User: How does a binder grip a site where strands and loops mix exposed backbone and charged groups with greasy methionine and tryptophan side chains? The target is Resistin-like beta from Leptobrachium leishanense, and the binder is a nanobody.

Target sequence: MVTSKKSICDYTMKVTGIIIIISLGSVLTSGYNNECCLSDLVSMDNLLKSLADKIAGKIKLACFDVHEKTDTATCPEGSTPSSCTCGMACGSWDIRSGTTCHCQCENMDWTTARCCKTAVKN

Starting nanobody: QVQLQESGGGLVQAGGSLRLSCAASGSTSSILDTGWYRQAPGKEREFVAAINRRGNTRYADSVKGRFTISRDNAKNTVYLQMNSLKPEDTAVYYCAVHTLLSPFETYWGQGTQVTVSS

This is the structural model for those sequences.
Amino acid sequence: MVTSKKSICDYTMKVTGIIIIISLGSVLTSGYNNECCLSDLVSMDNLLKSLADKIAGKIKLACFDVHEKTDTATCPEGSTPSSCTCGMACGSWDIRSGTTCHCQCENMDWTTARCCKTAVKN
Amino acid sequence: QVQLQESGGGLVQAGGSLRLSCAASGSTSSILDTGWYRQAPGKEREFVAAINRRGNTRYADSVKGRFTISRDNAKNTVYLQMNSLKPEDTAVYYCAVHTLLSPFETYWGQGTQVTVSS
Repeated sequence: MVTSKKSICDYTMKVTGIIIIISLGSVLTSGYNNECCLSDLVSMDNLLKSLADKIAGKIKLACFDVHEKTDTATCPEGSTPSSCTCGMACGSWDIRSGTTCHCQCENMDWTTARCCKTAVKN
Repeated sequence: QVQLQESGGGLVQAGGSLRLSCAASGSTSSILDTGWYRQAPGKEREFVAAINRRGNTRYADSVKGRFTISRDNAKNTVYLQMNSLKPEDTAVYYCAVHTLLSPFETYWGQGTQVTVSS
């Protein structure tokens, strides 16, 4: 009956507080085309975007360089190479295993990795 | 920081020779290596030769056996001896360095023109 469907939609909105994401699938998969449920989904999306923006505003990248007298330079755990630079005017490098700058030219005398990690702003 | 001055360019006949110089001034004790590059009109800048503090060298395949890079530490100068020059060696030649304090920054000279006529 129409009253039952309306009551379910109103109840879902009152109960779901912070965890409305789980019930999103229930409303959409039941095939409801109800303006009440759609406007509530849009409101949750706006809330999630606002929270994401606040979190992103607290995060920065902190970078440091690792310099080695060989053809590789490895970023320590918790950081990842954002770029590499090589000795002997070598312009050919790759990143191995997501952690290590490797300079591809012969007779490499040094490699420098710019290692970056996420950090929290004050 | 480091400043670089190239010299020794000019016009030469095919099969001839030139010696380029790259004189460094400023914080020269921090130089890790010195490279020579060249750029012909309408082409990308390409690597030619490099030398490090230990005197190890690296050359592009197109110049091996014809070009020799060397260094005079007393003068803070790196040389590029170019022998058996060909018309395709015609380009502006640049020297460049990386330093220990700023290994991601390349310090370039102004360039010197080399023209090889047939």

Model: It has to cover the nonpolar surface while giving buried polar groups hydrogen-bond partners. Every structure and binding outcome here is a prediction from a modelled interface, not a measurement. Numbering runs sequentially along each chain, without an antibody scheme. All substitutions are in the binder, and each step is compared with the current lead, initially the starting nanobody.

User: What about N to L at position 52 and F to Y at position 104?

Model: N52, in CDR2, touches target M88 and hydrogen-bonds to target D109. F104, in CDR3, lies across the target strands, against D65, S83, C84, T85, T112, A113 and R114. The pair is expected to hurt badly, and no reliable bound arrangement emerges. Leucine cannot keep the side-chain hydrogen bond, and tyrosine adds a hydroxyl to accommodate; either could matter.

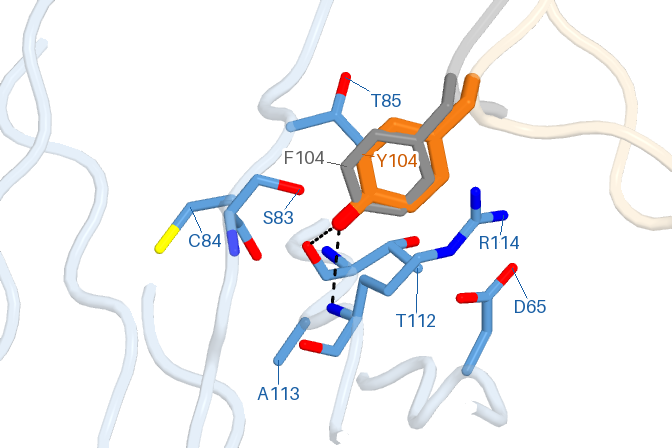
F to Y at position 104 near target D65, T85 and R114, with the old side chain gray, the new one orange and target residues blue. In every panel, a dashed line is a polar contact in that particular model; only those that persist from model to model count as bonds in the text.

User: And D to S at position 33, R to S at position 58 and F to Y at position 104?

Model: D33, in CDR1, hydrogen-bonds to target W110 and the M88 backbone. R58, in CDR2, bonds to the backbone of target M88 and A89, while F104 covers the strands. This step is strongly disfavored by the calculation, leaving the binder's placement uncertain. Serine may be too short to make those bonds.

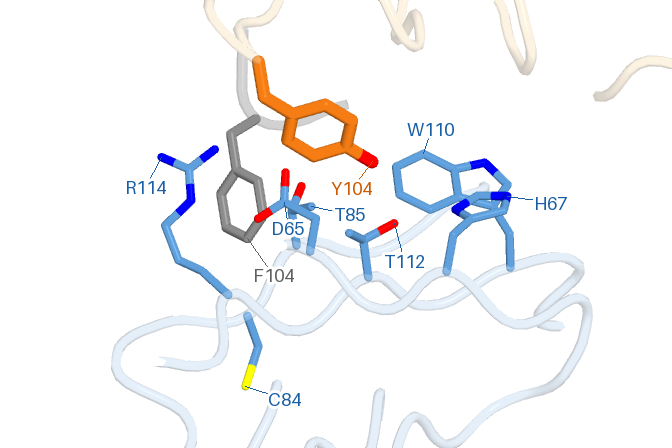
F to Y at position 104, overlaid on the earlier pose beside target D65, H67 and T85.

User: How about D to E at position 33, L to I at position 100 and F to L at position 104?

Model: D33 holds target M88 and W110, L100 in CDR3 touches target H67, and F104 rests on the strands. The combination is predicted to be very damaging. With no dependable complex to inspect, the longer acid and the missing aromatic ring are only suspects.

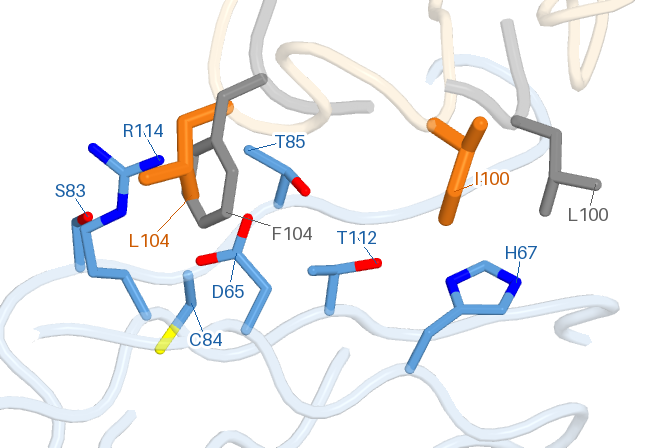
F to L at position 104 and L to I at position 100, near target D65, H67 and T85.

User: What happens with D to G at position 33, A to D at position 50 and R to G at position 58?

Model: All three contact target M88, with D33 and R58 bonding to its backbone and A50 packing against it from CDR2. The step is predicted to be very harmful, and no convincing complex forms. Glycine removes both bonding side chains, and aspartate probably puts a charge against the methionine.

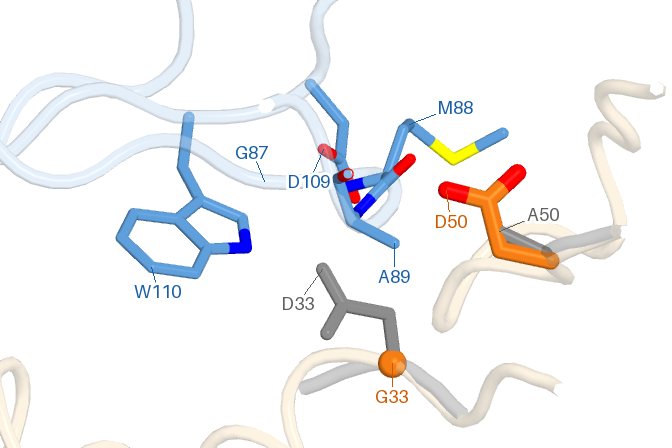
D to G at position 33 and A to D at position 50, overlaid on the earlier pose near target M88 and W110.

User: What of L to F at position 32 with D to Y at position 33?

Model: Both CDR1 residues lean on target W110, and D33 supplies hydrogen bonds as well. The pair is expected to hurt severely, with no trustworthy placement. Two rings may crowd this spot while sacrificing the aspartate's bonds.

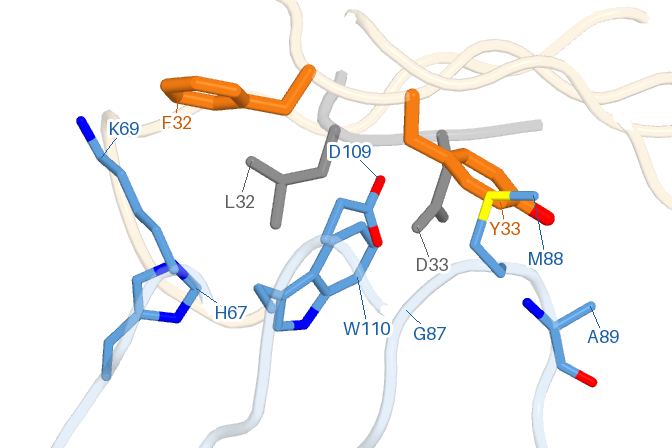
L to F at position 32 and D to Y at position 33, near target M88, D109 and W110.

User: And P to V at position 103 with F to W at position 104?

Model: P103 touches target W110 and T112, and its backbone bonds to target T85; F104 sits next door on the strands. This step is expected to help and becomes the current lead. V103 keeps those contacts and adds packing against T85, while W104 covers the same patch and hydrogen-bonds to target D65. Binder T57 gains a backbone bond to target N107, though binder D33 stops packing against W110. An indole, offering both a broad face and a donor, plausibly suits this partly polar patch, but neither substitution is isolated.

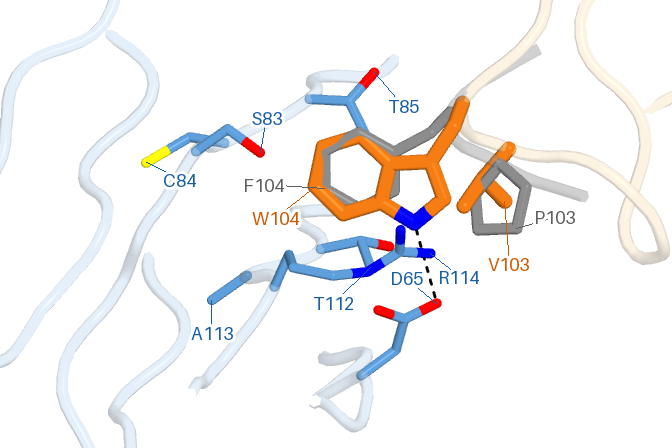
P to V at position 103 and F to W at position 104, near target D65, T85 and T112.

User: How do R to W at position 58 and W to Q at position 104 fare?

Model: R58 bonds to the target backbone at M88 and A89 and touches target C105 and E106; W104 spans the strands. The pair is heavily disfavored by the calculation, which cannot place the binder reliably. It probably weakens both areas at once.

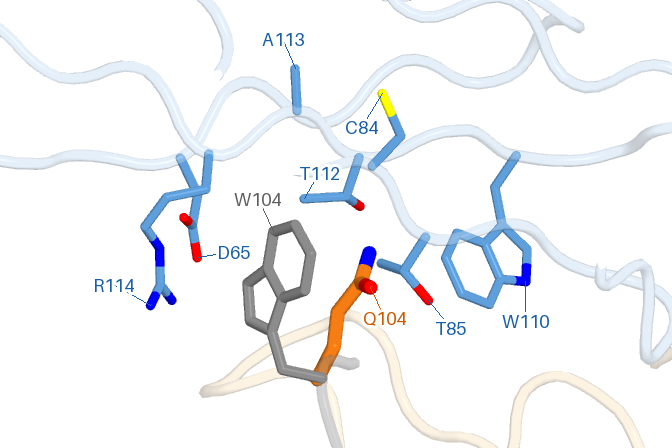
W to Q at position 104, overlaid on the earlier pose near target D65, T85 and R114.

User: What about H to R at position 98 and L to E at position 100?

Model: H98, in CDR3, rests against target W110, while L100 now has no consistent contact. The step is predicted to be advantageous, and both substitutions are carried forward. R98 still touches W110 and adds hydrogen bonds to target T85 and the C86 backbone, although binder V103 loses its backbone bond to T85. E100 makes no lasting contact. Arginine's reach and donors seem the likelier explanation, but a glutamate contribution cannot be excluded.

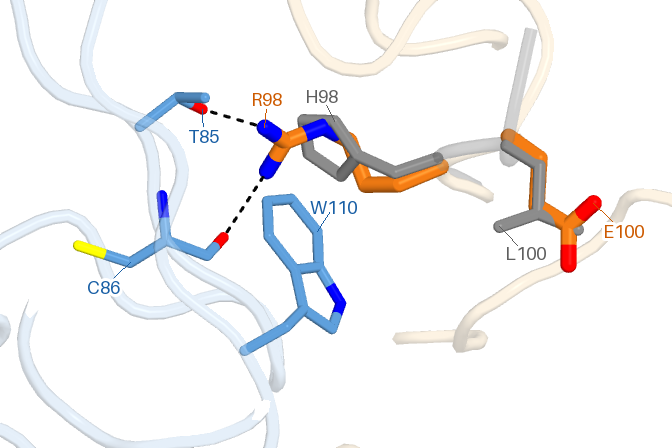
H to R at position 98 and L to E at position 100, with target T85, C86 and W110.

User: And D to E at position 33, R to F at position 58 and V to P at position 103?

Model: D33 and R58 bond to the target loop around M88, and V103 touches target T85, W110 and T112. The set is predicted to be very harmful. The binder shifts: E33 keeps the M88 backbone bond but loses the bond to W110, F58 packs without hydrogen bonds, and P103 leaves T85. Binder A50 and N52 come off M88, and binder R53 nears the similarly charged target K69. New packing apparently cannot replace the polar network.

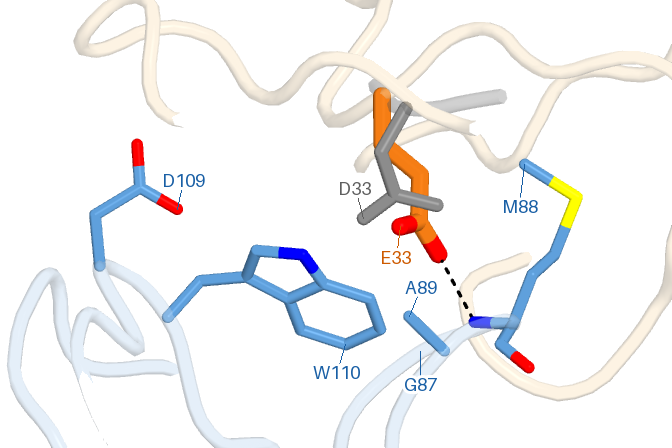
D to E at position 33, near target G87, M88 and W110.

User: What about T to D at position 57, L to D at position 101 and S to D at position 102?

Model: T57, in CDR2, bonds through its backbone to target N107; the two CDR3 residues have no stable partner. The step is favored by the calculation and becomes the current lead. D57 keeps the bond, D101 and D102 remain unengaged, and binder N56 now touches N107. These contacts do little to explain the gain.

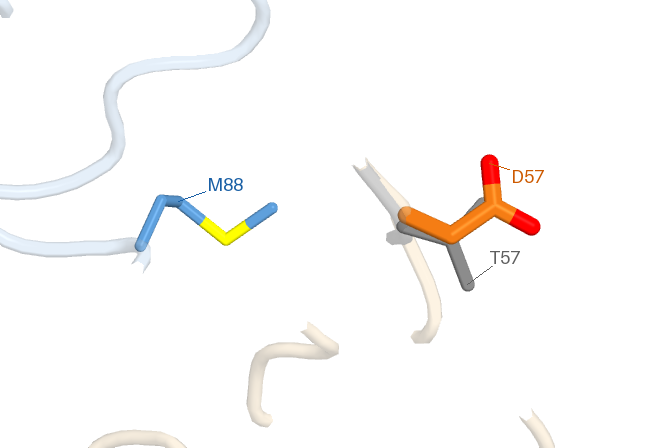
T to D at position 57, with target M88.

User: How about A to K at position 50 and W to F at position 104?

Model: A50 sits against target M88, and W104 covers the strands and bonds to target D65. The pair is predicted to be severely damaging, with no credible bound arrangement. A long, charged lysine may fit poorly beside the methionine, and phenylalanine lacks the indole's donor.

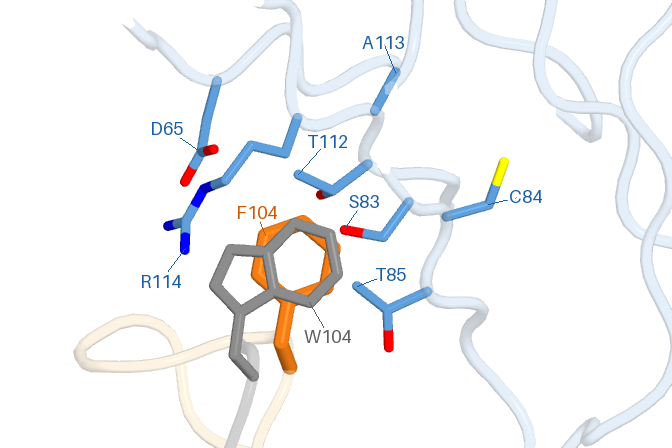
W to F at position 104, overlaid on the earlier pose near target D65, T85 and R114.

User: And D to Y at position 33 with W to Q at position 104?

Model: D33 bonds to target M88 and W110, while W104 lies over the strands. This step is expected to hurt greatly. Y33 packs against target G87, M88, A89 and W110 but makes no hydrogen bonds. Q104 bonds to target D65 and T85 but gives up the packing, and binder R98 loses its T85 bond. Each position seems to trade away the interaction that suits it.

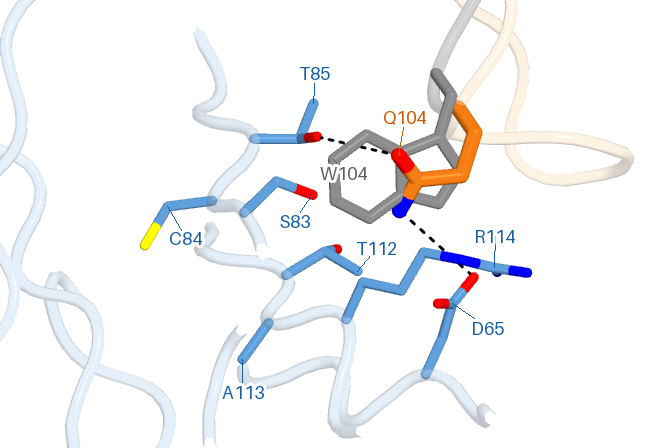
W to Q at position 104, near target D65, T85 and T112.

User: What of L to W at position 32 and V to N at position 103?

Model: Both touch target W110, and V103 also meets target T85 and T112. The pair is strongly disfavored by the calculation, and the complex is too uncertain to read. Excess bulk at 32 or added polarity at 103 could be responsible.

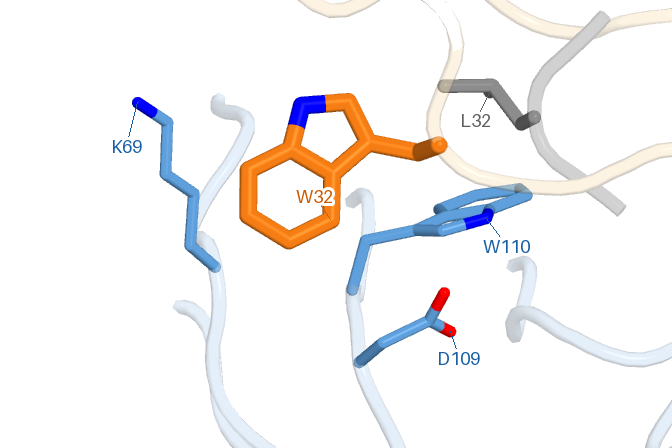
L to W at position 32, near target K69, D109 and W110.

User: What happens with R to H at position 98 and W to F at position 104?

Model: R98 hydrogen-bonds to target T85 and C86, and W104 to target D65. Restoring the starting residues is predicted to be very harmful. H98 still touches target W110 and F104 still covers the strands, but those bonds disappear, suggesting that together they add something beyond packing.

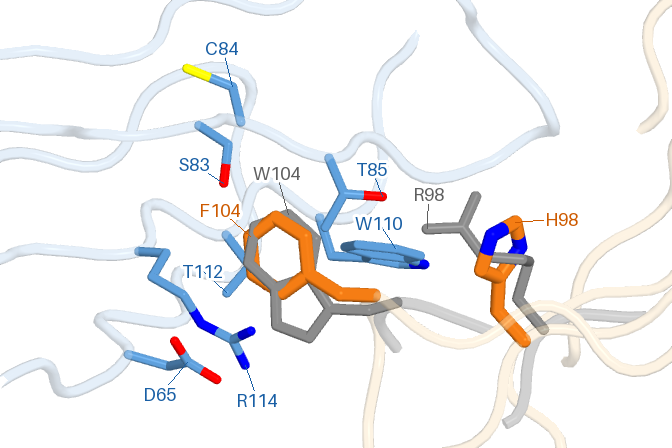
R to H at position 98 and W to F at position 104, near target D65, T85 and W110.

User: And L to V at position 32 with A to I at position 50?

Model: L32 rests on target W110, and A50 on target M88. The step is expected to hurt. V32 only grazes W110, and although I50 reaches target A89 as well as M88, binder D33 loses its hydrogen bonds. Reshaping the nearby packing may pull that aspartate out of position.

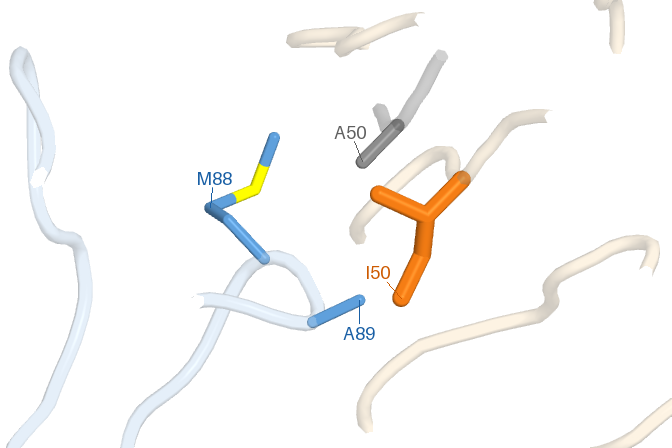
A to I at position 50, beside target M88 and A89.

User: How about I to L at position 51 and W to F at position 104?

Model: I51, in CDR2, just brushes target M88; W104 packs on the strands and bonds to target D65. The pair is predicted to be harmful. L51 has no consistent contact, and F104 keeps the packing without the bond. Binder D33 also loses its bond to target W110. A new salt bridge from binder D102 to target R114 apparently falls short of compensating.

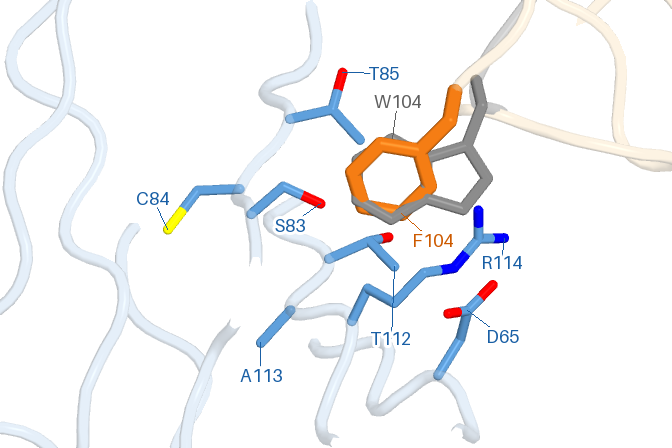
W to F at position 104, near target D65, T112 and R114.

User: What about V to P at position 103 and W to F at position 104?

Model: V103 touches target T85, W110 and T112, beside W104 with its bond to target D65. This step is predicted to be tolerated, with about no change, and the current lead stays. P103 loses the T85 packing and F104 the D65 bond. Binder D102 forms a salt bridge with target R114, though it also nears the negative D65. That bridge may offset the losses, so tryptophan's advantage seems to depend on its neighbors.

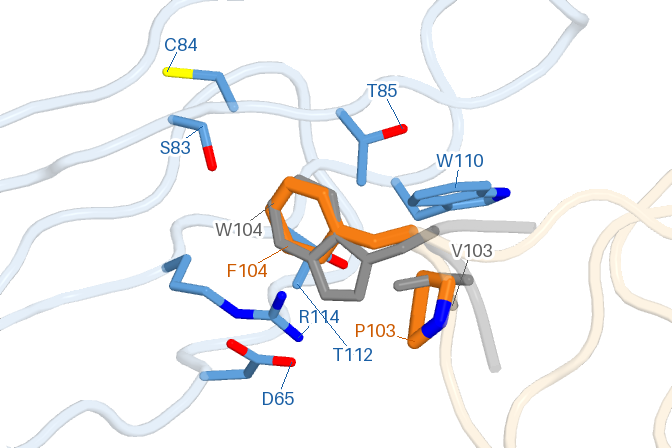
V to P at position 103 and W to F at position 104, near target D65, T85, W110 and R114.

User: Which design comes out best, and what does this target want?

Model: The best carries D57, R98, E100, D101, D102, V103 and W104. It is predicted to bind far better than the start, with a confidently modelled interface.

Final nanobody: QVQLQESGGGLVQAGGSLRLSCAASGSTSSILDTGWYRQAPGKEREFVAAINRRGNDRYADSVKGRFTISRDNAKNTVYLQMNSLKPEDTAVYYCAVRTEDDVWETYWGQGTQVTVSS

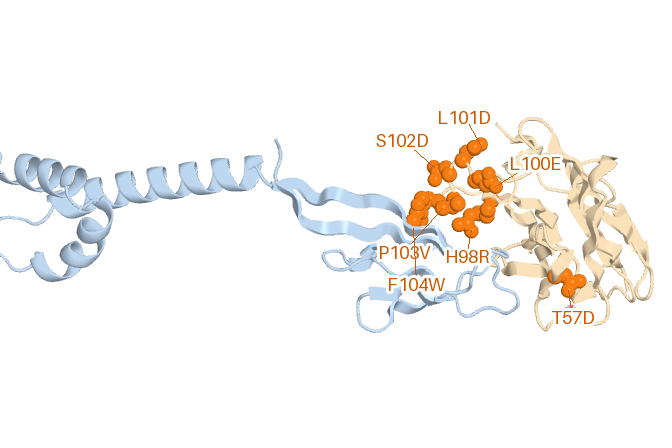
The whole final complex, with the target pale blue, the binder pale orange and side chains that differ from the start as orange spheres.

The predictions favor an aromatic face at binder position 104 over the target strands, preferably tryptophan, which also bonds to target D65. Phenylalanine is tolerated alongside proline at 103, a position suited to compact nonpolar residues. They also favor side chains that hydrogen-bond to the target backbone from C86 to A89: aspartate at binder position 33 and arginine at 58 and 98. Around these, binder L32 covers target W110, small A50 fits against target M88, and N52 bonds to target D109. Acids are accommodated at binder positions 57 and 100 to 102, for unclear reasons.

The predictions disfavor combinations that replace binder D33 or R58, put charge or bulk at 50, resize L32, or remove the ring at 104. Tyrosine at 104 also appears only in disfavored designs. Because every step changes several residues together, each of these single-position preferences remains an inference.